# Mutating a minibinder against a DUF2513 domain-containing protein

The starting design is a helical minibinder of 93 residues, modelled against a DUF2513 domain-containing protein from Bacillota.

Target sequence: MNNIFNSTFEVSLRILIILSEYQDTHISTDTIAAIDFISIYGAEFEISDTNLHGDNIFKFSEFTSRRTLIQQGVKKLVLQNLISVLPSEDGFTYHINNNGRKYINLFESNYAHTYKEMCHKARQFILNRTEKDVLKMINELSIYSLKKRGI

Starting binder: ESLDEILKRIKKLKKKVKKAVKKAKKKKKDDDDDDDEEEIINLNKLLPPVEFLEEVAEIFKKQAKKAKKSGEDAEEVIRIGETLFEDFDYPAD

Predicted structure:
């Protein structure tokens, strides 16, 4: 089966949803990547009964390649004028703009609703944690999952 | 690739996923194996993301028609949609 869940195109659509849920808050690509990962693998973080895309081997190294896909996705969305970029002391941060919000408001599918729900739960999960601590936690869980599956 | 061509490929993919689910259900009926049930669950998890892709393509197509009818910039709407989908990779076989 091909990688229809994690192409730059599919990731770009999920980035729009994430930034829509953050509204006026500017967030980094690492925070976006963390939210996307936690939203998809919610069972691993005990915020859901099942993983949104199921269980698969891509989970083991997916976070590293996800960060790259997120960087490509935000670039595409900025160039399409669906999100805006803001420089900060620690790098670039992003937020949805009115044009992007226009399209997000039209999403009505079950997947879009489920992903929004998972995004909300992921945001609550990281609320009292630093970005560095969240990234460390995700990396450790990825390594632990590889060991548990006998890789 | 136009929005119409993109939508046709997504609908073809959706049809393939539905056929795979139907085939897996028929196999489970014949041998009632736990591996068959897991296969059905995994295949069904593909359908909602494909339906989302279909929705997004339809939205851009409808918004382009709406912009053209109202004298707004339909070509920009089409460009955004086509550019979003340009990395969409279809199975060749």
């Amino acid at each position: 089966m091909n990688n229809i869940f994690n192409s730059t195109f599919e990731v770009s659509l999920r980035i729009l949803i994430i930034l829509s849920e953050y509204q006026d808050t500017h967030i980094s690509t690492d925070t976006i990547a963390a939210i996307d990962f936690i939203s998809i693998y919610g069972a691993e973080f005990e915020i859901s009964d099942t993983n949104l895309h199921g269980d698969n081997i891509f989970k083991f190294s997916e976070f590293t390649s996800r960060r790259t896909l997120i960087q490509q996705g935000v670039k595409k969305l900025v160039l399409q004028n669906l999100i805006s970029v803001l420089p900060s002391e620690d790098g670039f941060t992003y937020h949805i703009n009115n044009n992007g919000r226009k399209y997000i408001n039209l999403f009505e599918s079950n997947y879009a609703h489920t992903y929004k729900e998972m995004c909300h739960k992921a945001r609550q999960f990281i609320l009292n944690r630093t970005e560095k601590d969240v990234l460390k936690m995700i990396n450790e869980l990825s390594i632990y999952s590889l060991k548990k599956r006998g890789i | 690739e136009s929005l119409d061509e993109i939508l046709k490929r997504i609908k073809k993919l959706k049809k393939k996923v539905k056929k795979a689910v139907k085939k897996a259900k028929k196999k489970k009926k014949d041998d009632d194996d736990d591996d068959d049930e897991e296969e059905i669950i995994n295949l069904n998890k593909l359908l909602p993301p494909v339906e989302f892709l279909e929705e997004v393509a339809e939205i851009f197509k409808k918004q382009a028609k709406k912009a053209k009818k109202s004298g707004e910039d339909a070509e920009e709407v089409i460009r955004i949609g086509e550019t979003l989908f340009e990395d969409f990779d279809y199975p060749a076989d």

The binder's second helix lies across a largely hydrophobic target surface that includes Phe5, Phe9, Leu13, Phe107 and Tyr111. Its third helix and the following loop reach target Phe9, Lys76, Gln80 and Leu82.

All structures and outcomes here are computed predictions, with nothing measured in a laboratory. Each step mutates the reference, the best design so far, and is compared with it.

## 1. Position 52

The step changes binder phenylalanine 52 to asparagine. The ring rests against target Leu13, Phe107, Tyr111 and Ala112. Predicted binding is far weaker, and the mutation is dropped. No reliable pose emerges, probably because a small polar amide cannot fill this hydrophobic site.

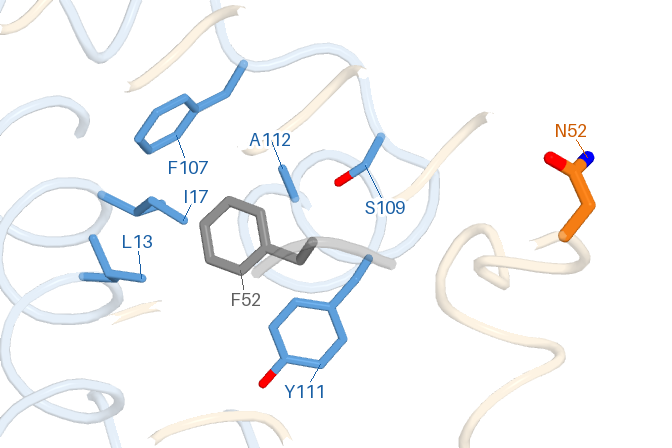
Phenylalanine 52 to asparagine, overlaid on the earlier pose near target Leu13, Phe107 and Tyr111, with the old side chain gray, the new one orange and target residues blue. These views use one predicted model apiece and draw its polar contacts as dashes; the text goes by what most predictions agree on, which may be fewer bonds.

## 2. Positions 53, 80 and 85

Binder leucine 53 goes to tryptophan, isoleucine 80 to threonine and phenylalanine 85 to glutamate. Leu53 and Phe85 touch target Phe9, and Ile80 meets target Leu82. The predicted loss is large, so the reference stands. The binder finds no dependable placement. A charge beside target Phe9 may be costly, but the three effects cannot be separated.

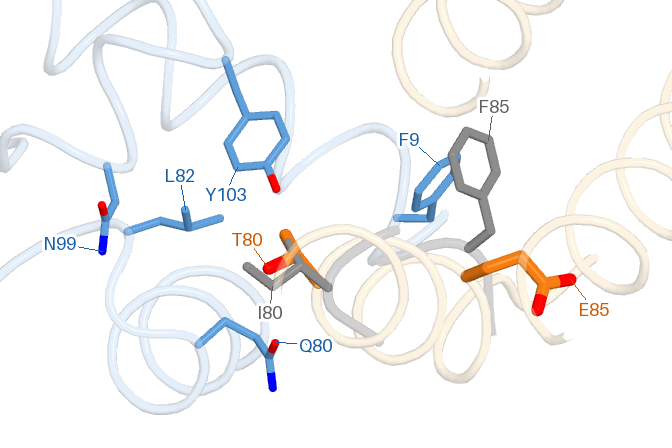
Isoleucine 80 to threonine and phenylalanine 85 to glutamate, with target Phe9 and Leu82.

## 3. Positions 45, 60 and 77

The binder mutations are lysine 45 to arginine, phenylalanine 60 to tyrosine and valine 77 to glutamine. Lys45 hydrogen-bonds to the backbone of target Asn51 and lies along His53 and Gly54. Phe60 contacts target Tyr103, which Val77 only grazes. The set is expected to hurt badly and is discarded. Arg45 retains only target Gly54, while the other two sit much as before. A poorer grip on that loop may contribute.

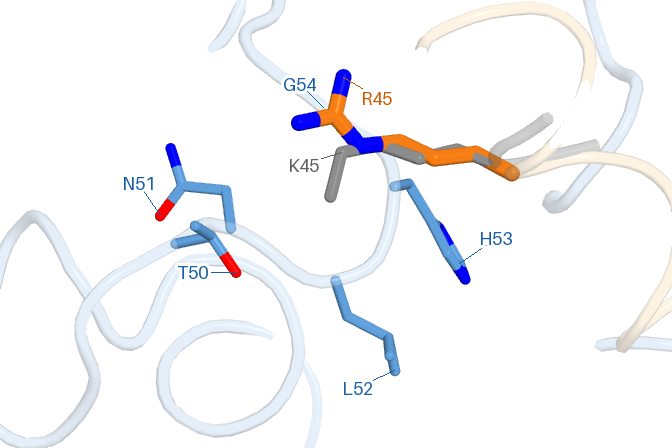
Lysine 45 to arginine beside the target loop from Thr50 to Gly54.

## 4. Position 83

This step takes binder threonine 83, which leans on target Gln80, to glycine. Predicted binding is stronger, and Gly83 enters the reference. Glycine only brushes target Lys76 and Gln80. Binder Glu86 gains a backbone hydrogen bond to that lysine, while binder Asp87 loses its salt bridge to it. Removing the branched side chain may let the end of the helix settle more comfortably.

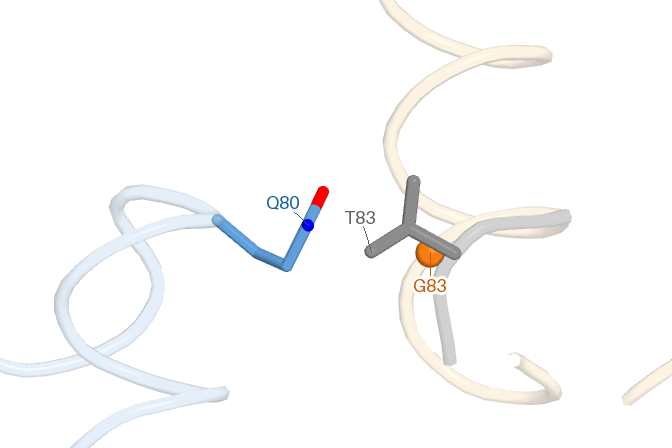
Threonine 83 to glycine, next to target Gln80.

## 5. Positions 13, 55 and 63

Binder leucine 13 goes to phenylalanine, glutamate 55 to tyrosine and glutamine 63 to methionine. Leu13 touches target Ile4, and Gln63 meets target Tyr103 and Leu106. Glu55 hydrogen-bonds to target Ser109 and the backbone of Glu108 and Ser109. A large predicted loss rules out the set, and no credible pose remains. Tyrosine probably cannot reproduce the carboxylate's bonds, though the other mutations may also matter.

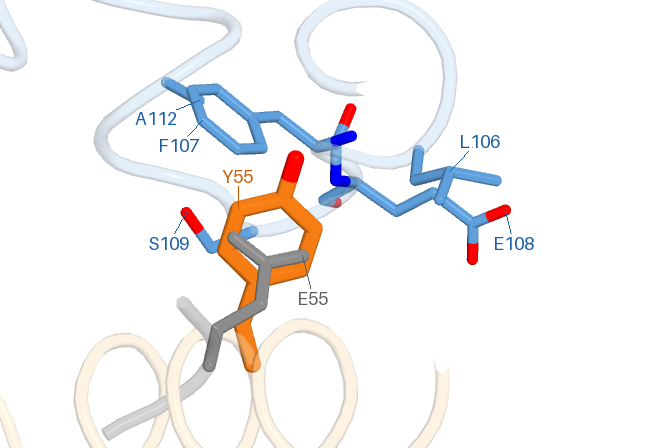
Glutamate 55 to tyrosine, overlaid on the earlier pose near target Phe107, Glu108 and Ser109.

## 6. Positions 48, 49 and 53

The step changes binder proline 48 to leucine, proline 49 to leucine and leucine 53 to phenylalanine. Both prolines touch target Tyr111, Pro49 also meets Phe5, and Leu53 lies against target Phe9 and Glu10. The result is a predicted gain, and all three are carried forward. Leu48 adds target Asn110, Leu49 keeps the proline's partners, and Phe53 extends to target Ile4 and Leu13. Fuller packing and a helix freed of prolines are both plausible causes.

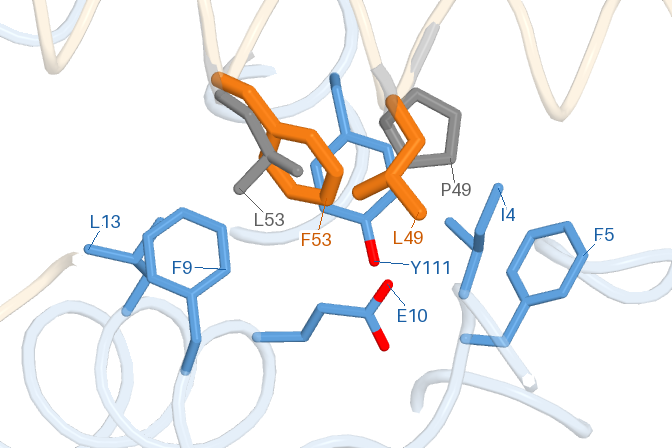
Leucine 53 to phenylalanine and proline 49 to leucine, with target Phe5, Phe9, Leu13 and Tyr111.

## 7. Positions 52, 55 and 90

Binder phenylalanine 52 goes to tyrosine, glutamate 55 to glutamine and tyrosine 90 to arginine. Phe52 occupies its hydrophobic site, Glu55 bonds to the target loop at Ser109, and Tyr90 touches target Ile4. Predicted binding is much weaker, leaving the reference unchanged. Tyr52 keeps the ring's contacts and adds target Ser109. Gln55 holds the backbone bonds but loses the one to the serine side chain, and Arg90 merely skims target Asn3. The cost may be shared.

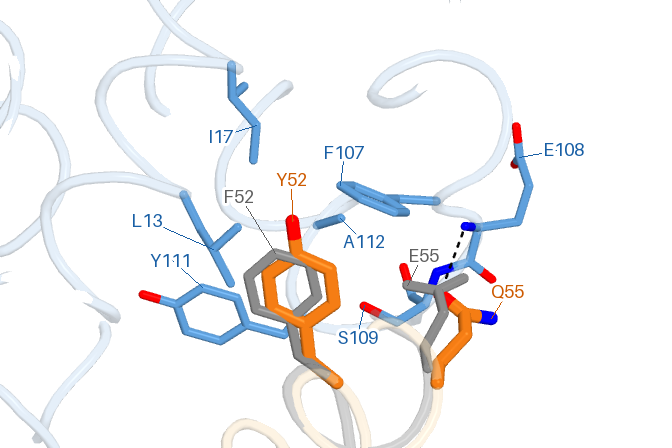
Phenylalanine 52 to tyrosine and glutamate 55 to glutamine, with target Leu13, Phe107 and Ser109.

## 8. Positions 52, 60 and 86

The binder mutations are phenylalanine 52 to histidine, phenylalanine 60 to glutamine and glutamate 86 to lysine. The rings lie against target Phe107 and Tyr103, respectively, and Glu86 grazes target Lys76. With a large predicted loss, none is kept. His52 hydrogen-bonds to target Ser109 but leaves Leu13, Phe107 and Ala112. Gln60 bonds to target Tyr103, and Lys86 has no stable partner. The new hydrogen bonds seem a poor exchange for hydrophobic packing.

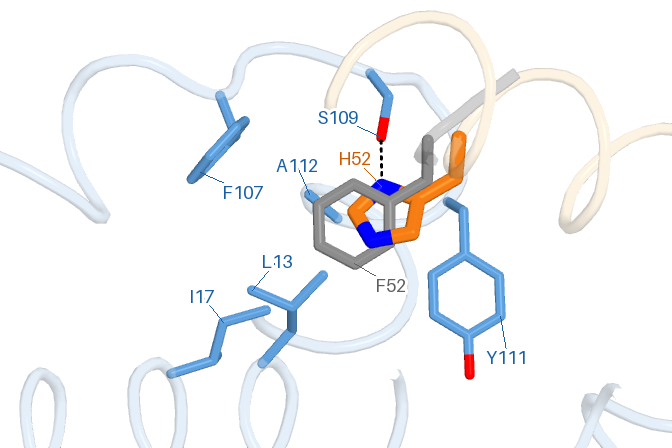
Phenylalanine 52 to histidine, with target Leu13, Phe107, Ser109 and Tyr111.

## 9. Positions 84, 87 and 91

Binder leucine 84 goes to glutamate, aspartate 87 to threonine and proline 91 to leucine. Leu84 touches target Leu82 and makes a backbone bond to Lys76. Asp87 bonds to the backbone of target Phe9 and again pairs with Lys76, while Pro91 has no lasting contact. These mutations are expected to hurt greatly and are rejected. The pose shifts, and none of the new residues holds the target, suggesting that an anchor is lost.

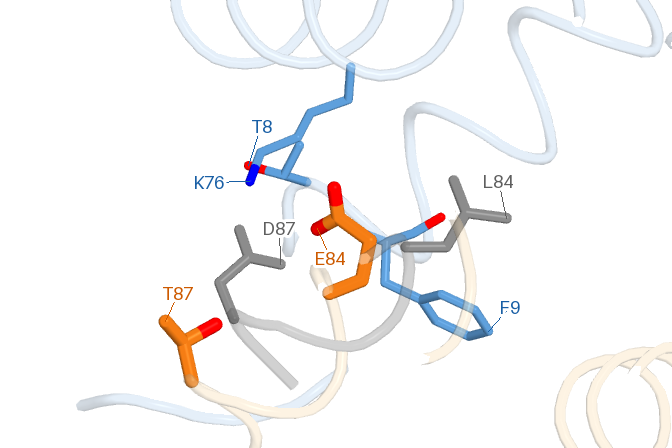
Leucine 84 to glutamate and aspartate 87 to threonine near target Thr8, Phe9 and Lys76, with the old binder overlaid on the new pose.

## 10. Positions 1, 38 and 48

The step takes binder glutamate 1 to proline, glutamate 38 to glutamine and leucine 48 to methionine. Glu1 has no regular target partner, Glu38 sits near the likewise negative target Asp55, and Leu48 touches target Asn110 and Tyr111. Predicted binding is stronger, and this becomes the reference. Gln38 now rests against that aspartate, Met48 keeps the same partners, and Pro1 remains unengaged. Relief of charge repulsion is a likely contributor, though it is not tested alone.

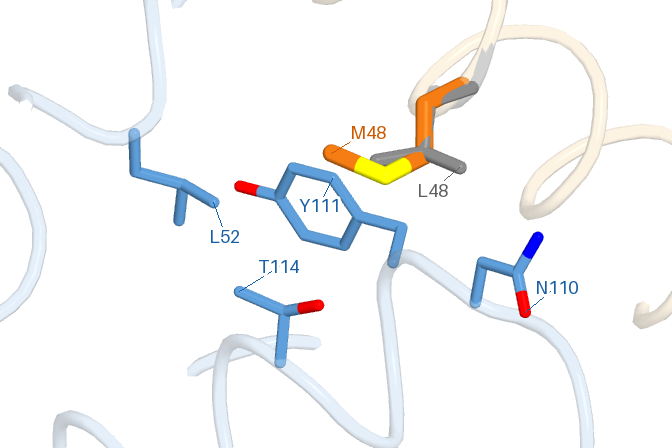
Leucine 48 to methionine, with target Asn110 and Tyr111.

## 11. Positions 13, 52 and 80

Binder leucine 13 goes to valine, phenylalanine 52 to tyrosine and isoleucine 80 to leucine. Their target partners are, respectively, Ile4, the site around Phe107, and Leu82. The predicted loss is large, and the reference is retained. Val13 no longer reaches the target, while Tyr52 and Leu80 preserve their contacts. Burying the tyrosine hydroxyl may be costly, as in step 7, but the contacts do not establish this.

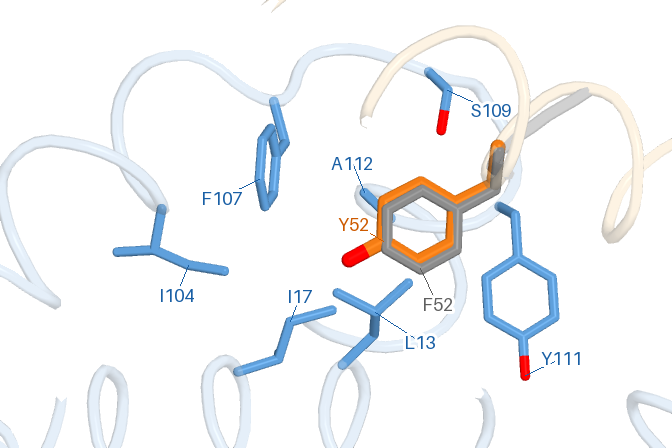
Phenylalanine 52 to tyrosine, with target Leu13, Phe107, Tyr111 and Ala112.

## 12. Positions 76, 79 and 88

The binder mutations are glutamate 76 to aspartate, arginine 79 to lysine and phenylalanine 88 to leucine. Glu76 brushes target Asn99, Arg79 hydrogen-bonds to target Gln80, and Phe88 meets target Phe9. Predicted binding is weaker, so the set is dropped. Asp76 loses contact, Lys79 makes no hydrogen bond, and Leu88 still touches the target ring. The shorter side chains may simply reach less well.

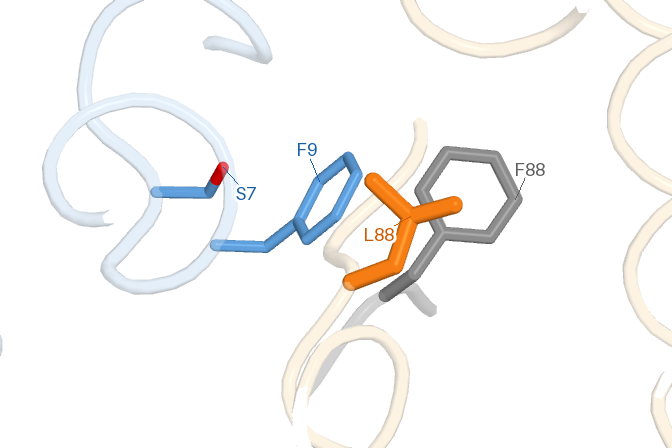
Phenylalanine 88 to leucine, with target Ser7 and Phe9.

## 13. Positions 45, 46 and 79

Binder lysine 45 goes to arginine, leucine 46 to phenylalanine and arginine 79 to asparagine. Lys45 now spans target Thr50 to Gly54, Leu46 touches target Met1, Ile4 and Phe5, and Arg79 bonds to target Gln80. A predicted loss leaves the reference in place. Arg45 keeps the backbone bond to target Asn51 but loses Thr50 and Gly54. Phe46 gives up target Met1, and Asn79 lacks the arginine's bond. Each loss could contribute.

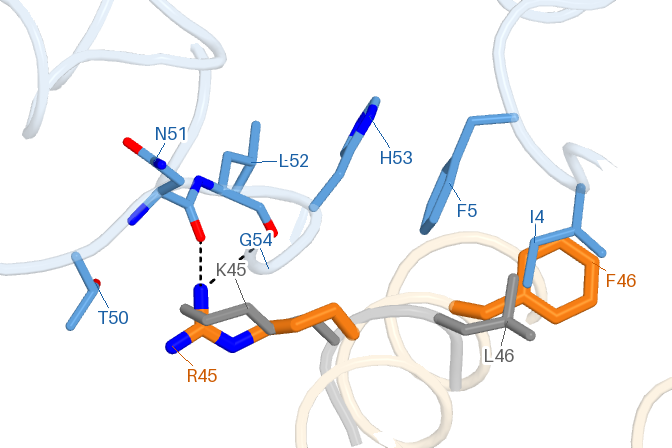
Lysine 45 to arginine and leucine 46 to phenylalanine, with target Ile4, Phe5 and Thr50 to Gly54.

## 14. Positions 48, 60 and 79

The step changes binder methionine 48 to arginine, phenylalanine 60 to tyrosine and arginine 79 to tyrosine. Met48 touches target Asn110 and Tyr111, Phe60 meets target Tyr103, and Arg79 bonds to target Gln80. Predicted binding is far weaker, and none is adopted. Arg48 loses target Tyr111, and both new tyrosines only skim their partners. Looser contact at all three sites probably adds up.

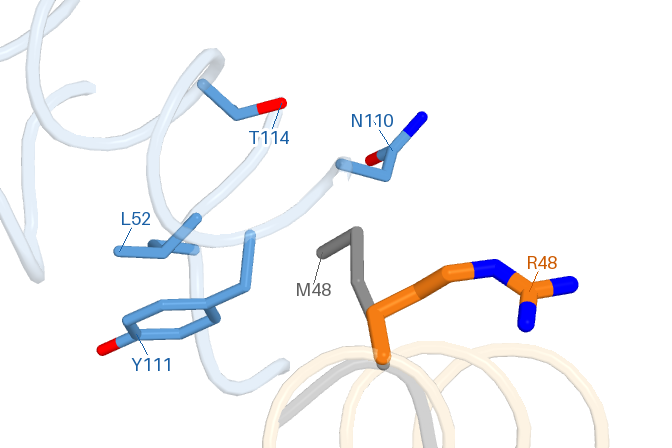
Methionine 48 to arginine, with target Asn110 and Tyr111.

## 15. Position 45

This step takes binder lysine 45 to aspartate. The lysine runs along the target loop, bonding to Thr50 and the Asn51 backbone. The mutation is expected to hurt and is not kept. Asp45 touches target Leu52 and bonds to the Gly54 backbone, but binder Gln38 and Asn42 lose their contacts with target Gly54 and Asp55. A short acid probably cannot replace lysine's reach and hydrogen-bond donors.

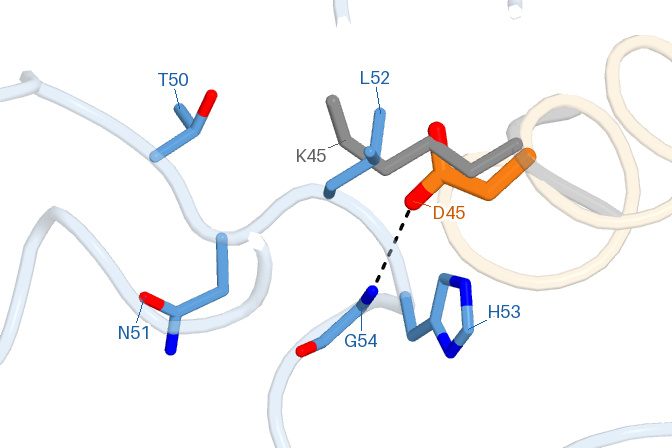
Lysine 45 to aspartate beside target Thr50 to Gly54.

## The best design

The best design comes from step 10 and differs from the start at binder Pro1, Gln38, Met48, Leu49, Phe53 and Gly83. Its predicted binding is far stronger than the starting design's, and its interface is modelled with confidence.

Final binder: PSLDEILKRIKKLKKKVKKAVKKAKKKKKDDDDDDDEQEIINLNKLLMLVEFFEEVAEIFKKQAKKAKKSGEDAEEVIRIGEGLFEDFDYPAD

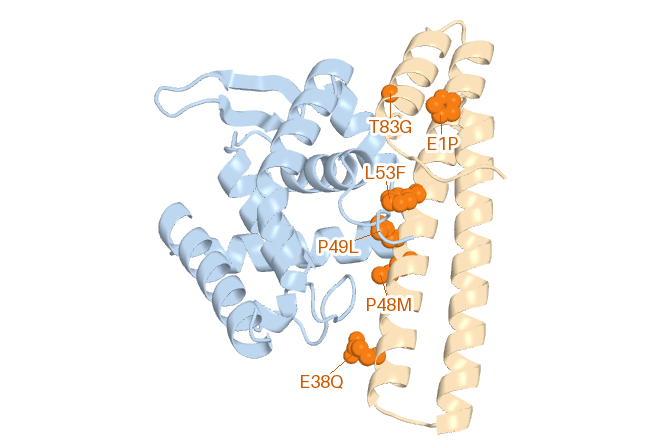
The final complex, with the target pale blue, the binder pale orange and side chains that differ from the start as orange spheres.

## What the target wants

The predictions favor a hydrophobic face on the binder's second helix. Phe52 is central, against target Leu13, Phe107 and Tyr111, and every variant with a more polar residue there shows a large predicted loss. Binder Met48, Leu49, Phe53 and Phe60 extend this face. On the third helix and following loop, Ile80 and Leu84 cover target Leu82, Phe85 and Phe88 meet target Phe9, and glycine is preferred to threonine at 83.

Around the edge, the predictions favor binder Lys45 along the target's Asn51 loop, Glu55 at target Ser109, Arg79 at target Gln80 and Asp87 near target Phe9 and Lys76. They lean against prolines at binder 48 and 49, acids at 38 and 45, and polar or charged replacements in the hydrophobic face. Only positions 45, 52 and 83 are tested singly, so the other preferences are inferred from combined mutations and modelled contacts.